Scientist: The surface of interest is one face of the coenzyme PQQ synthesis protein D, PqqD, from an unclassified Bradyrhizobium, where a helix, a strand and the loop near the start of the chain lie within reach of one nanobody. The target sequence, which may be one domain of the protein, and the starting binder are these.
Target: MSDVLKLTDTVSRARKHLATEVDDNFILMSIEHGVYCGLDTIGSDVWRRLARPTPVATLRDAVVAEYRGDHEQITADILELLTSLRKLGLVDVG
Starting binder: QVQLAESGGGLVQAGGSLRLSCAASGRDSNLNYMGWFRQAPGKERDFVAGIGSAFNFIYYADSVKGRFTITRDNYKNTLYLQMDSLKPEDTAVYYCKGARFDLDTGDESDVWGQGTLVTVSS

Folding the sequences together gives this model.
């Protein structure tokens, strides 16, 4: 697996995570890695869409359909977020 | 190529506060990730806090929860770590890390600062 996720990857929530939602924004905790993180509105929407294994391209398409902005930049932002979540043990690939 | 320079370390009594800065300069200083790590004598370099460029993604090690705050000033291209309620176990060399993601190749390129020493006396 490369260090950075690709559009062809399928991602899902890691089994050993904790999530708390405050005003529609998630706070996540990786017990294994001993870290916690907060997500903004768009990041929380991405997390919400990972209730089951989901192709990254599908997540990208959903975000570009819902938000105004540069599709290339949105794609890069989603890949960056998912790559970070994988490094924190909050998502799995495959 | 990007360069990272930390500052703000020093000697402080337990319960005190310090603010660390990490200035990013040079070409390709638009980093996907910036973060703080620390290394106490005889220990591994441990993650402290990180901030991504997208979606206000911010994360912390449990050991600093509620005491440290990471921020990034994109105008000044500077990363900050506000450290409150400092404890002797926070004594370490604090390193700034940046990462750039190559979305075409899937490779990650990391850059590290030289570190700034924080000493917390009891």
């Amino acid at each position: 697996m490369s260090d950075v996720l690709k559009l062809t990857d399928t991602v899902s929530r890691a089994r050993k995570h904790l999530a708390t939602e405050v005003d529609d924004n998630f706070i996540l905790m990786s017990i294994e890695h001993g870290v916690y993180c907060g997500l903004d509105t768009i990041g929380s929407d991405v997390w919400r869409r990972l209730a089951r294994p989901t192709p990254v391209a599908t997540l990208r398409d959903a975000v570009v359909a819902e938000y105004r902005g540069d599709h290339e930049q949105i794609t890069a932002d989603i890949l960056e977020l998912l790559t970070s979540l994988r490094k924190l043990g909050l998502v799995d690939v495959g | 190529q990007v360069q990272l320079a930390e500052s703000g370390g020093g000697l402080v009594q337990a319960g005190g506060s310090l603010r660390l800065s990490c200035a990013a300069s040079g070409r390709d200083s638009n980093l996907n990730y910036m973060g703080w790590f620390r290394q106490a004598p005889g220990k591994e370099r441990d993650f402290v806090a990180g901030i991504g460029s997208a979606f206000n993604f911010i994360y912390y090690a449990d050991s600093v929860k509620g005491r440290f705050t990471i921020t990034r000033d994109n105008y000044k291209n500077t990363l900050y770590l506000q450290m409150d309620s400092l404890k002797p176990e926070d004594t370490a060399v604090y390193y700034c890390k940046g990462a750039r993601f190559d979305l075409d190749t899937g490779d990650e390129s990391d850059v590290w600062g030289q570190g700034t020493l924080v000493t917390v006396s009891s």

Colleague: Everything we discuss, from the structures to the outcomes, is a computed prediction and not a laboratory measurement. Numbering simply runs along each chain, so it isn't an antibody scheme.

On the target, the covered helix runs from A76 to L88. It shows acidic D77 and E80, basic K87, and greasy residues such as L79, L81, L85 and L88. Beside it lies the strand from G34 to L39. The binder's CDR2 brings F55 and F57 to the greasy parts, while its framework residues Y60 and D62 pair backbone to backbone with the strand. CDR3 reaches the helix and the early loop through F101, L103 and E108.

Scientist: Start in CDR1, with N32→D. What does that replacement do?

Colleague: Computed binding goes down sharply, so the parent sequence stays as it is. In the parent, the binder's N32 rests against the target's E80. With D32, the model finds no clear placement for the binder. Aspartate is about the same size as asparagine but negatively charged, so repulsion from E80 is a likely reason.

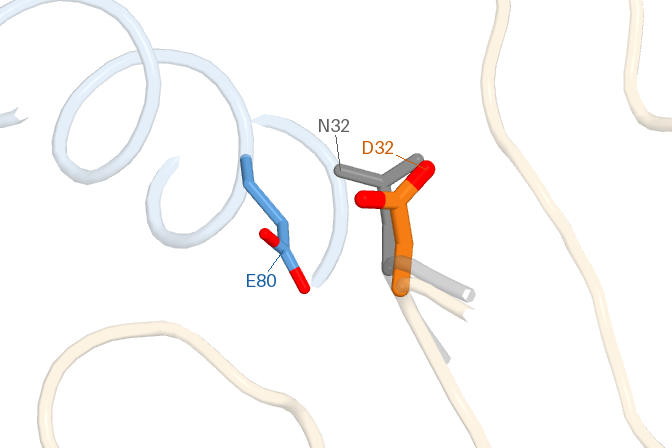
The binder's N32→D beside the target's E80, with the old side chain in gray, the new one in orange and the target in blue. Throughout, dashed lines are the polar contacts of just the one model drawn; the text goes by what most predictions agree on, which may be fewer bonds.

Scientist: In CDR2, what about A54→P?

Colleague: A large predicted loss, and the parent sequence is unchanged. A54 is a small residue sitting against the target's D77. The variant has no reliable modelled position, so there are no new contacts to compare. Proline is bulkier and restricts the backbone, which may disturb this closely fitted loop.

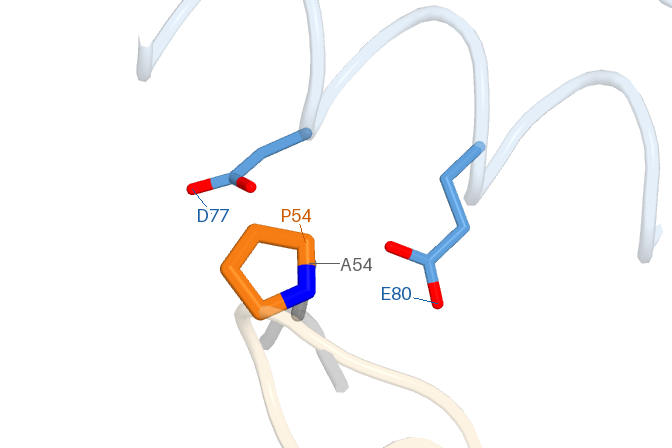
The binder's A54→P laid onto the parent's pose, with the target's D77 and E80.

Scientist: Now a pair: A54→V in CDR2 together with F101→S in CDR3.

Colleague: Again computed binding falls a long way, and neither replacement is kept. A54 touches D77, while F101 lies against the target's V4, E80 and T83. The pair leaves the binder without a dependable placement. Serine is small and polar, so it probably gives up much of what phenylalanine covers, but valine changes the loop at the same time and the blame can't be divided.

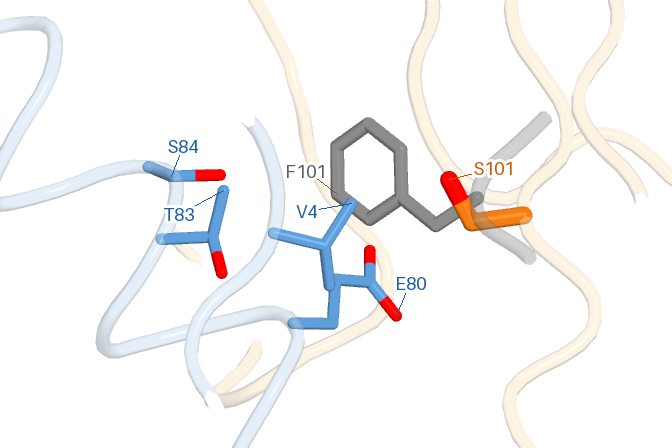
The binder's F101→S laid onto the parent's pose, near the target's V4, E80, T83 and S84.

Scientist: And S53→G, also in CDR2?

Colleague: That variant suffers a severe predicted loss, so S53 stays. The serine holds the target's E80 twice, with one hydrogen bond from its backbone and another from its side chain. Glycine has no side chain to make the second, which probably matters here. The model can't place the glycine variant clearly enough to show what becomes of the first.

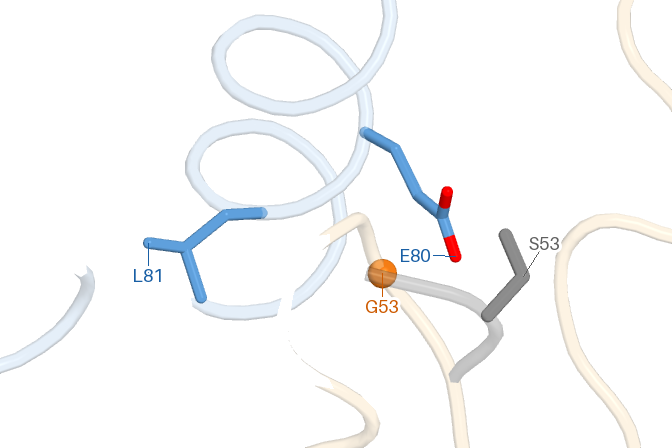
The binder's S53→G laid onto the parent's pose, beside the target's E80 and L81.

Scientist: Back to CDR3, this time with F101→L alone.

Colleague: This one brings a predicted gain, and L101 joins the parent sequence. Leucine still covers the target's V4 and E80, though it gives up the contact with T83. Elsewhere, N32 gains a hydrogen bond to E80, and the backbone of A54 gains another to the same residue. A plausible reading is that a smaller greasy side chain keeps the useful cover while letting its neighbours settle closer to E80.

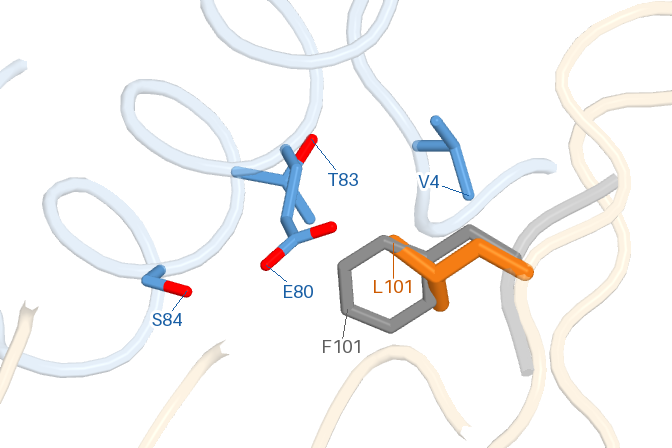
The binder's F101→L with the target's V4, E80, T83 and S84.

Scientist: With L101 in the parent sequence, what follows from Y33→V in CDR1?

Colleague: Computed binding drops steeply, and Y33 is retained. In this parent, the tyrosine side chain hydrogen-bonds to the backbone of the target's E80 and to S84, and it lies against both residues. Valine is smaller and has no hydroxyl group, so it can't replace those hydrogen bonds. That is a reasonable explanation for a variant whose position the model can't settle.

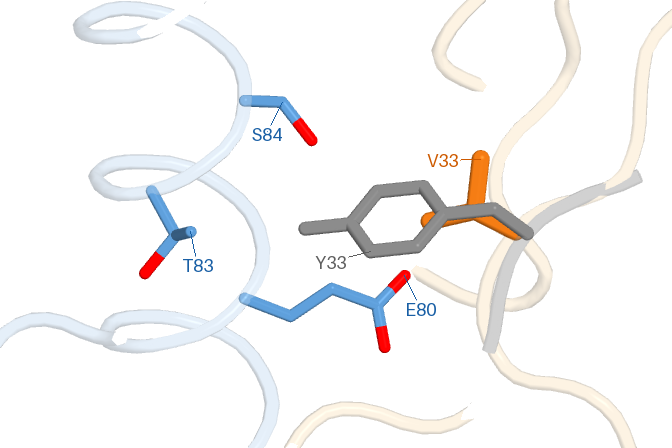
The binder's Y33→V laid onto the parent's pose, with the target's E80, T83 and S84.

Scientist: G106→R puts a long, charged side chain into CDR3. How does it fare?

Colleague: Computed binding is essentially unchanged, so the parent sequence keeps G106. The glycine uses its backbone to bond with the target's S2 and with the backbone of D3. R106 keeps the bond to S2 and adds contact with V4 and K6, but the one to D3 is gone, and L101 no longer touches V4. Arginine and K6 are also both positive, so the new contacts may be offset by that repulsion and the losses.

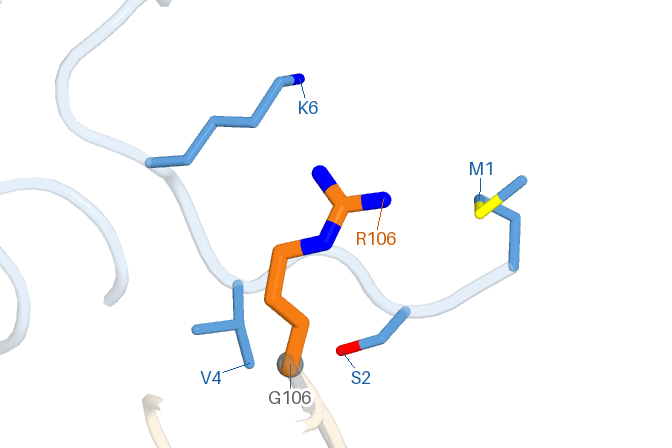
The binder's G106→R near the target's M1, S2, V4 and K6.

Scientist: Next, two replacements in CDR2: S53→E and Y59→F.

Colleague: Together they cost a great deal of predicted binding, and neither enters the parent sequence. S53 hydrogen-bonds to the target's E80 through both backbone and side chain, while Y59 covers C37 and L88. The model offers no trustworthy position for the double variant. Glutamate would bring a negative charge towards E80, a likely problem, but this pair alone doesn't show what F59 contributes.

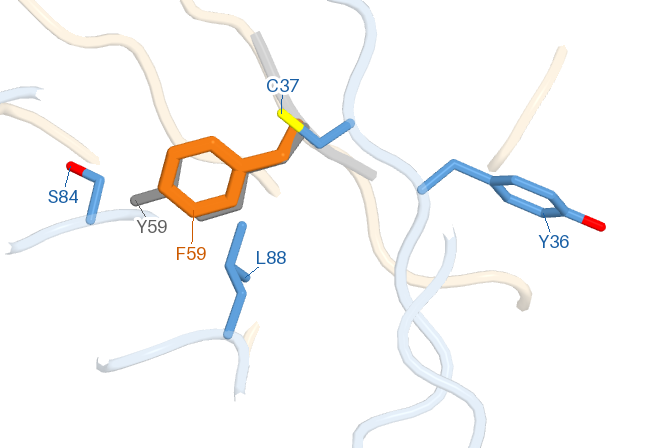
The binder's Y59→F beside the target's Y36, C37, S84 and L88.

Scientist: What about three at once: Y33→N in CDR1, with A54→R and F55→N in CDR2?

Colleague: The triple variant takes a heavy predicted loss, and the parent sequence stands. It gives up Y33's hydrogen bonds to the target's S84 and to the backbone of E80. It also alters A54, which touches D77 and E80 and bonds to E80 through its backbone, and F55, which covers I42, D77, I78 and L81. Putting polar asparagine where F55 meets greasy residues looks unfavorable, but with three changes and no clear pose, no single cause can be named.

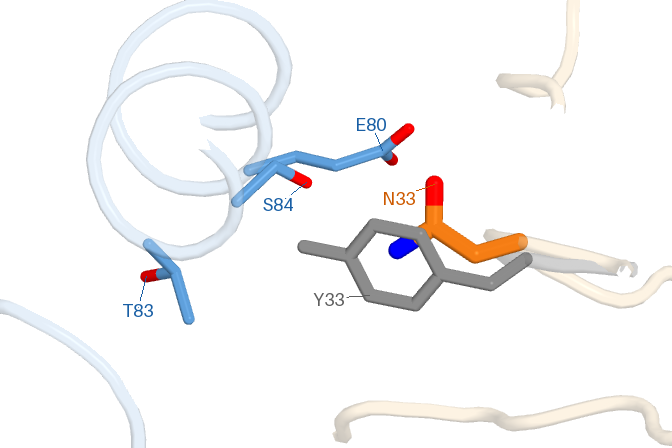
The binder's Y33→N laid onto the parent's pose, with the target's E80, T83 and S84.

Scientist: Then N32→R in CDR1, combined with F57→Y in CDR2?

Colleague: Computed binding goes down, clearly but less severely than in the variants that lose their placement. Both positions revert. R32 does form salt bridges with the target's D77 and E80, where N32 has a hydrogen bond to E80. Meanwhile F57, which spans C37, L39, L81, S84, L85 and L88, becomes a tyrosine that no longer touches L39, L85 or L88. Y57 gains hydrogen bonds to E80 and S84, yet its added polarity may suit this greasy patch less well. The pair can't tell us which replacement does the harm.

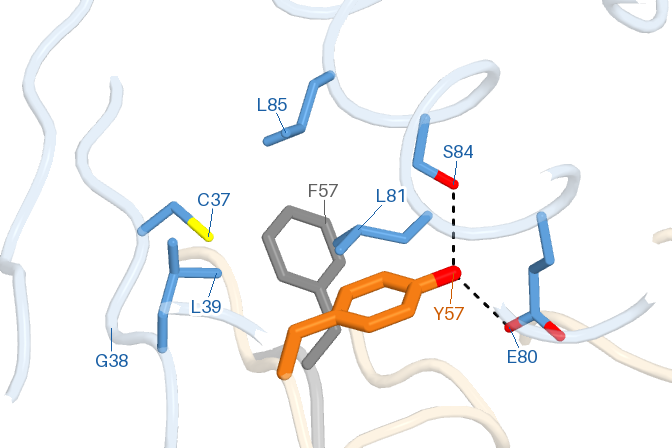
The binder's F57→Y among the target's C37, G38, L39, E80, L81, S84 and L85.

Scientist: Two in CDR3 now: L103→W and E108→H.

Colleague: A large predicted loss, with both replacements set aside. L103 lies on the target's A76 and L79. E108 forms a salt bridge with K87, although it also sits near D3, which shares its negative charge. Histidine can't supply the negative charge that K87 pairs with, and tryptophan is much larger than leucine. Either could be at fault, and the variant has no clear pose to decide between them.

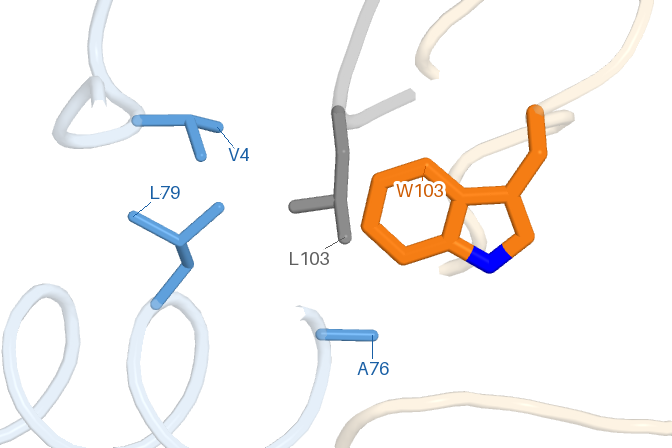
The binder's L103→W laid onto the parent's pose, near the target's V4, A76 and L79.

Scientist: Another triple: F55→L and F57→W in CDR2, plus G106→Y in CDR3.

Colleague: Computed binding collapses, and the parent sequence keeps all three original residues. F55 and F57 are the two broad greasy contacts of CDR2, reaching the target's I42, I78 and L81 on one side and C37, L39, L85 and L88 on the other. G106 bonds through its backbone to S2 and D3. Since the model can't position the variant, the contacts don't say which change matters most. Altering the size of both phenylalanines at once may simply spoil the fit.

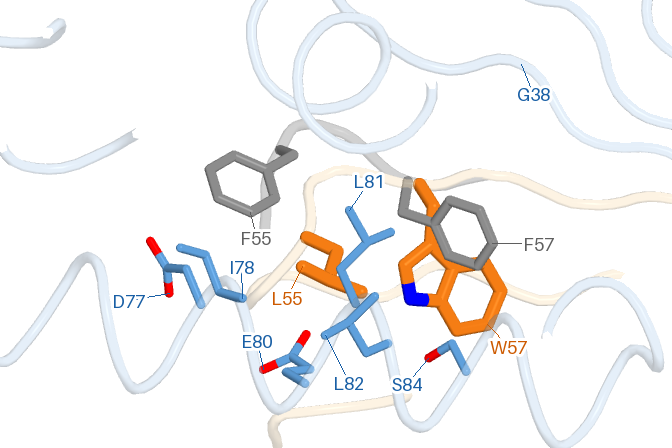
The binder's F55→L and F57→W laid onto the parent's pose, with the target's G38, D77, I78, E80, L81, L82 and S84.

Scientist: G52→L is also in CDR2. Does it matter?

Colleague: It does: the predicted loss is large, and G52 remains. The glycine makes only slight contact with the target's E80, so lost contact explains little. Leucine is far bulkier, and there may be no room for it so close to the target. With no settled pose, that remains a guess.

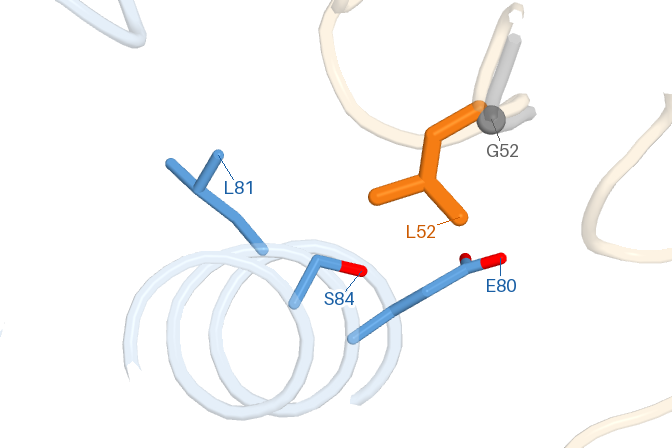
The binder's G52→L near the target's E80, L81 and S84.

Scientist: What does L103→F do on its own in CDR3?

Colleague: It gives a predicted gain, so the parent sequence now carries L101 and F103. F103 keeps the target's A76 and L79 and extends to V4 and E80. L101 shifts from E80 to T83, and I58 loses its backbone bond to G38. The broader aromatic side chain probably covers more of the greasy surface, enough to outweigh those losses.

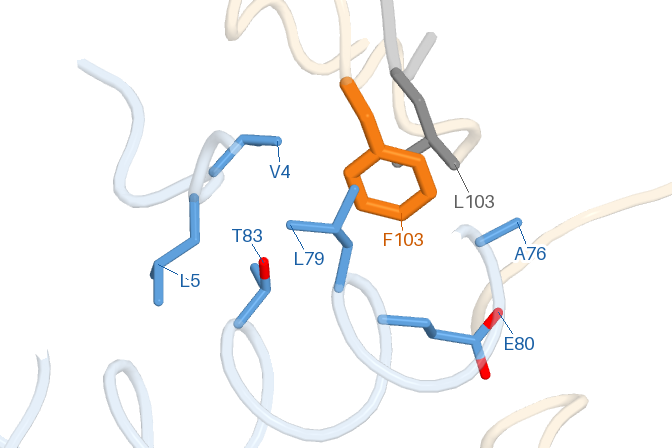
The binder's L103→F with the target's V4, L5, A76, L79, E80 and T83.

Scientist: On that parent, try F55→L alone.

Colleague: Computed binding plunges, and F55 stays. The phenylalanine covers the target's I42, D77, I78 and L81, and the leucine variant has no stable modelled placement. Leucine is greasy too, so greasiness alone seems insufficient. The larger, flat aromatic ring is probably what this site needs.

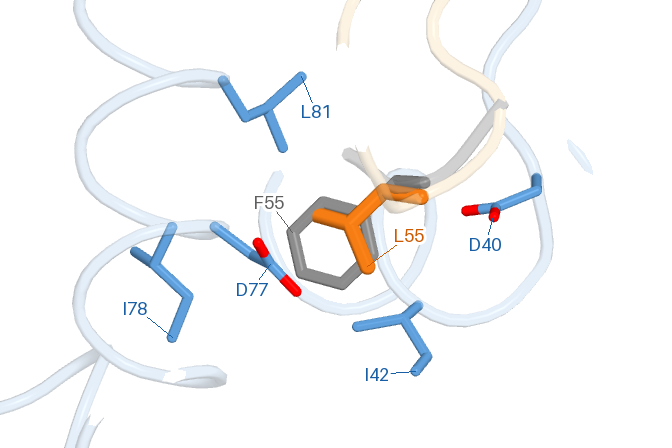
The binder's F55→L beside the target's D40, I42, D77, I78 and L81.

Scientist: Y33→V comes up again, now with L101 and F103 in place. Does the new setting change anything?

Colleague: The outcome is still a steep predicted loss, so Y33 stays. The contacts differ, though. In this parent, Y33 has no lasting contact with the target, and V33 actually gains one with E80. The cost appears elsewhere, as N32 loses its hydrogen bond to E80 and F103 lets go of A76. Those losses fit the direction of the result, but they don't obviously account for its size.

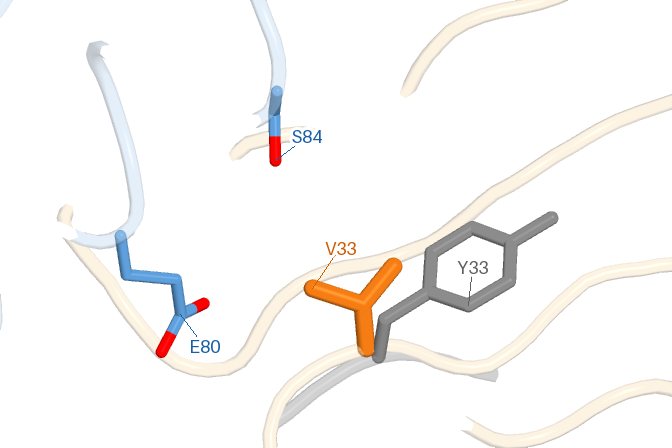
The binder's Y33→V with the target's E80 and S84.

Scientist: And the same Y33→V alongside S29→T in CDR1 and S109→D in CDR3?

Colleague: This time there is a predicted gain, and T29, V33 and D109 all enter the parent sequence. V33 again rests on the target's E80. Neither position 29 nor position 109 has a steady target contact before or after. Since V33 alone does badly on the same parent, its companions seem to matter, but nothing separates T29 from D109. The contacts don't explain how they help.

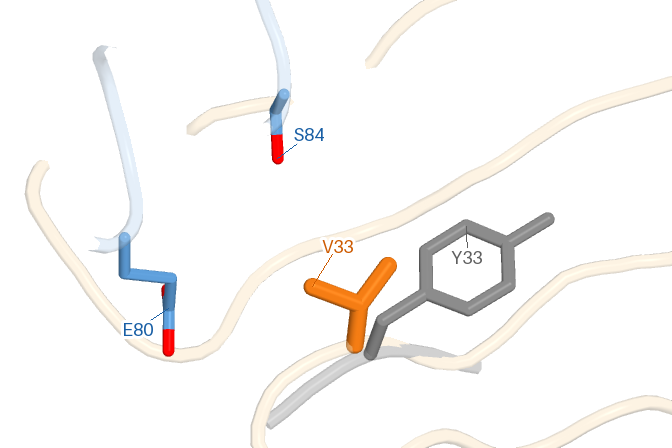
The binder's Y33→V with the target's E80 and S84, from the variant that also carries S29→T and S109→D.

Scientist: Now Y59→F returns, paired with A99→E in CDR3.

Colleague: Computed binding goes up, and both replacements are carried forward. F59 keeps the tyrosine's contacts with the target's C37 and L88, so the hydroxyl seems dispensable there. A99 has no steady contact, whereas E99 forms a salt bridge with K87. Opposite charges make that new contact a natural candidate for the gain, although the pair doesn't isolate it.

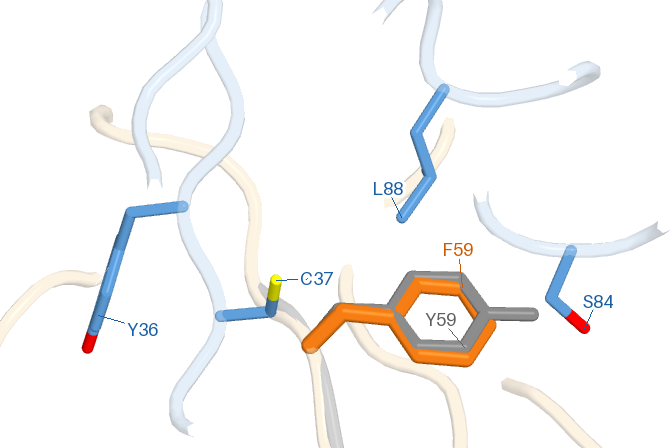
The binder's Y59→F beside the target's Y36, C37, S84 and L88.

Scientist: Which sequence is the best overall, then?

Colleague: This last one, with S29→T, Y33→V, Y59→F, A99→E, F101→L, L103→F and S109→D. It shows a large predicted gain over the starting binder, though whether it really binds is unknown.
Final binder: QVQLAESGGGLVQAGGSLRLSCAASGRDTNLNVMGWFRQAPGKERDFVAGIGSAFNFIFYADSVKGRFTITRDNYKNTLYLQMDSLKPEDTAVYYCKGERLDFDTGDEDDVWGQGTLVTVSS

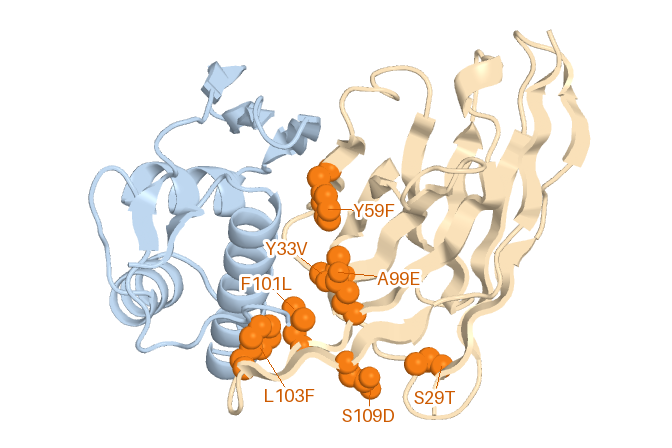
The whole final complex, with the target in pale blue, the binder in pale orange and the side chains that differ from the start as orange spheres.

Scientist: So what does this target want from a binder?

Colleague: The predictions favor greasy side chains of the right shape over the helix and strand. F55 should stay phenylalanine, since leucine fails there even alone. F57 also looks best as it is, though tyrosine and tryptophan are tried there only in company. Position 59 accepts phenylalanine against C37 and L88. In CDR3, leucine suits position 101 and phenylalanine suits 103.

Scientist: And around the charged residues?

Colleague: Near E80, the predictions favor small or neutral polar residues: N32, S53 with its hydrogen bonds, and compact G52 and A54. Avoid a negative charge at 32, and probably at 53, where glutamate is tested only with F59. A positive charge at 32 is no sure remedy, because R32 appears in a losing pair despite its salt bridges. Near K87, negative residues look useful, with E108 and E99 both forming salt bridges in the final model.

Scientist: Where should a reader stay cautious?

Colleague: At position 33 above all. Valine loses heavily by itself in two different parents, yet belongs to a gaining trio, so it shouldn't be copied without T29 and D109. Position 106 tolerates arginine without benefit. The overall lesson is to keep the aromatic contacts of CDR2, match charge to the nearby target residue, and judge each replacement in the sequence that carries it.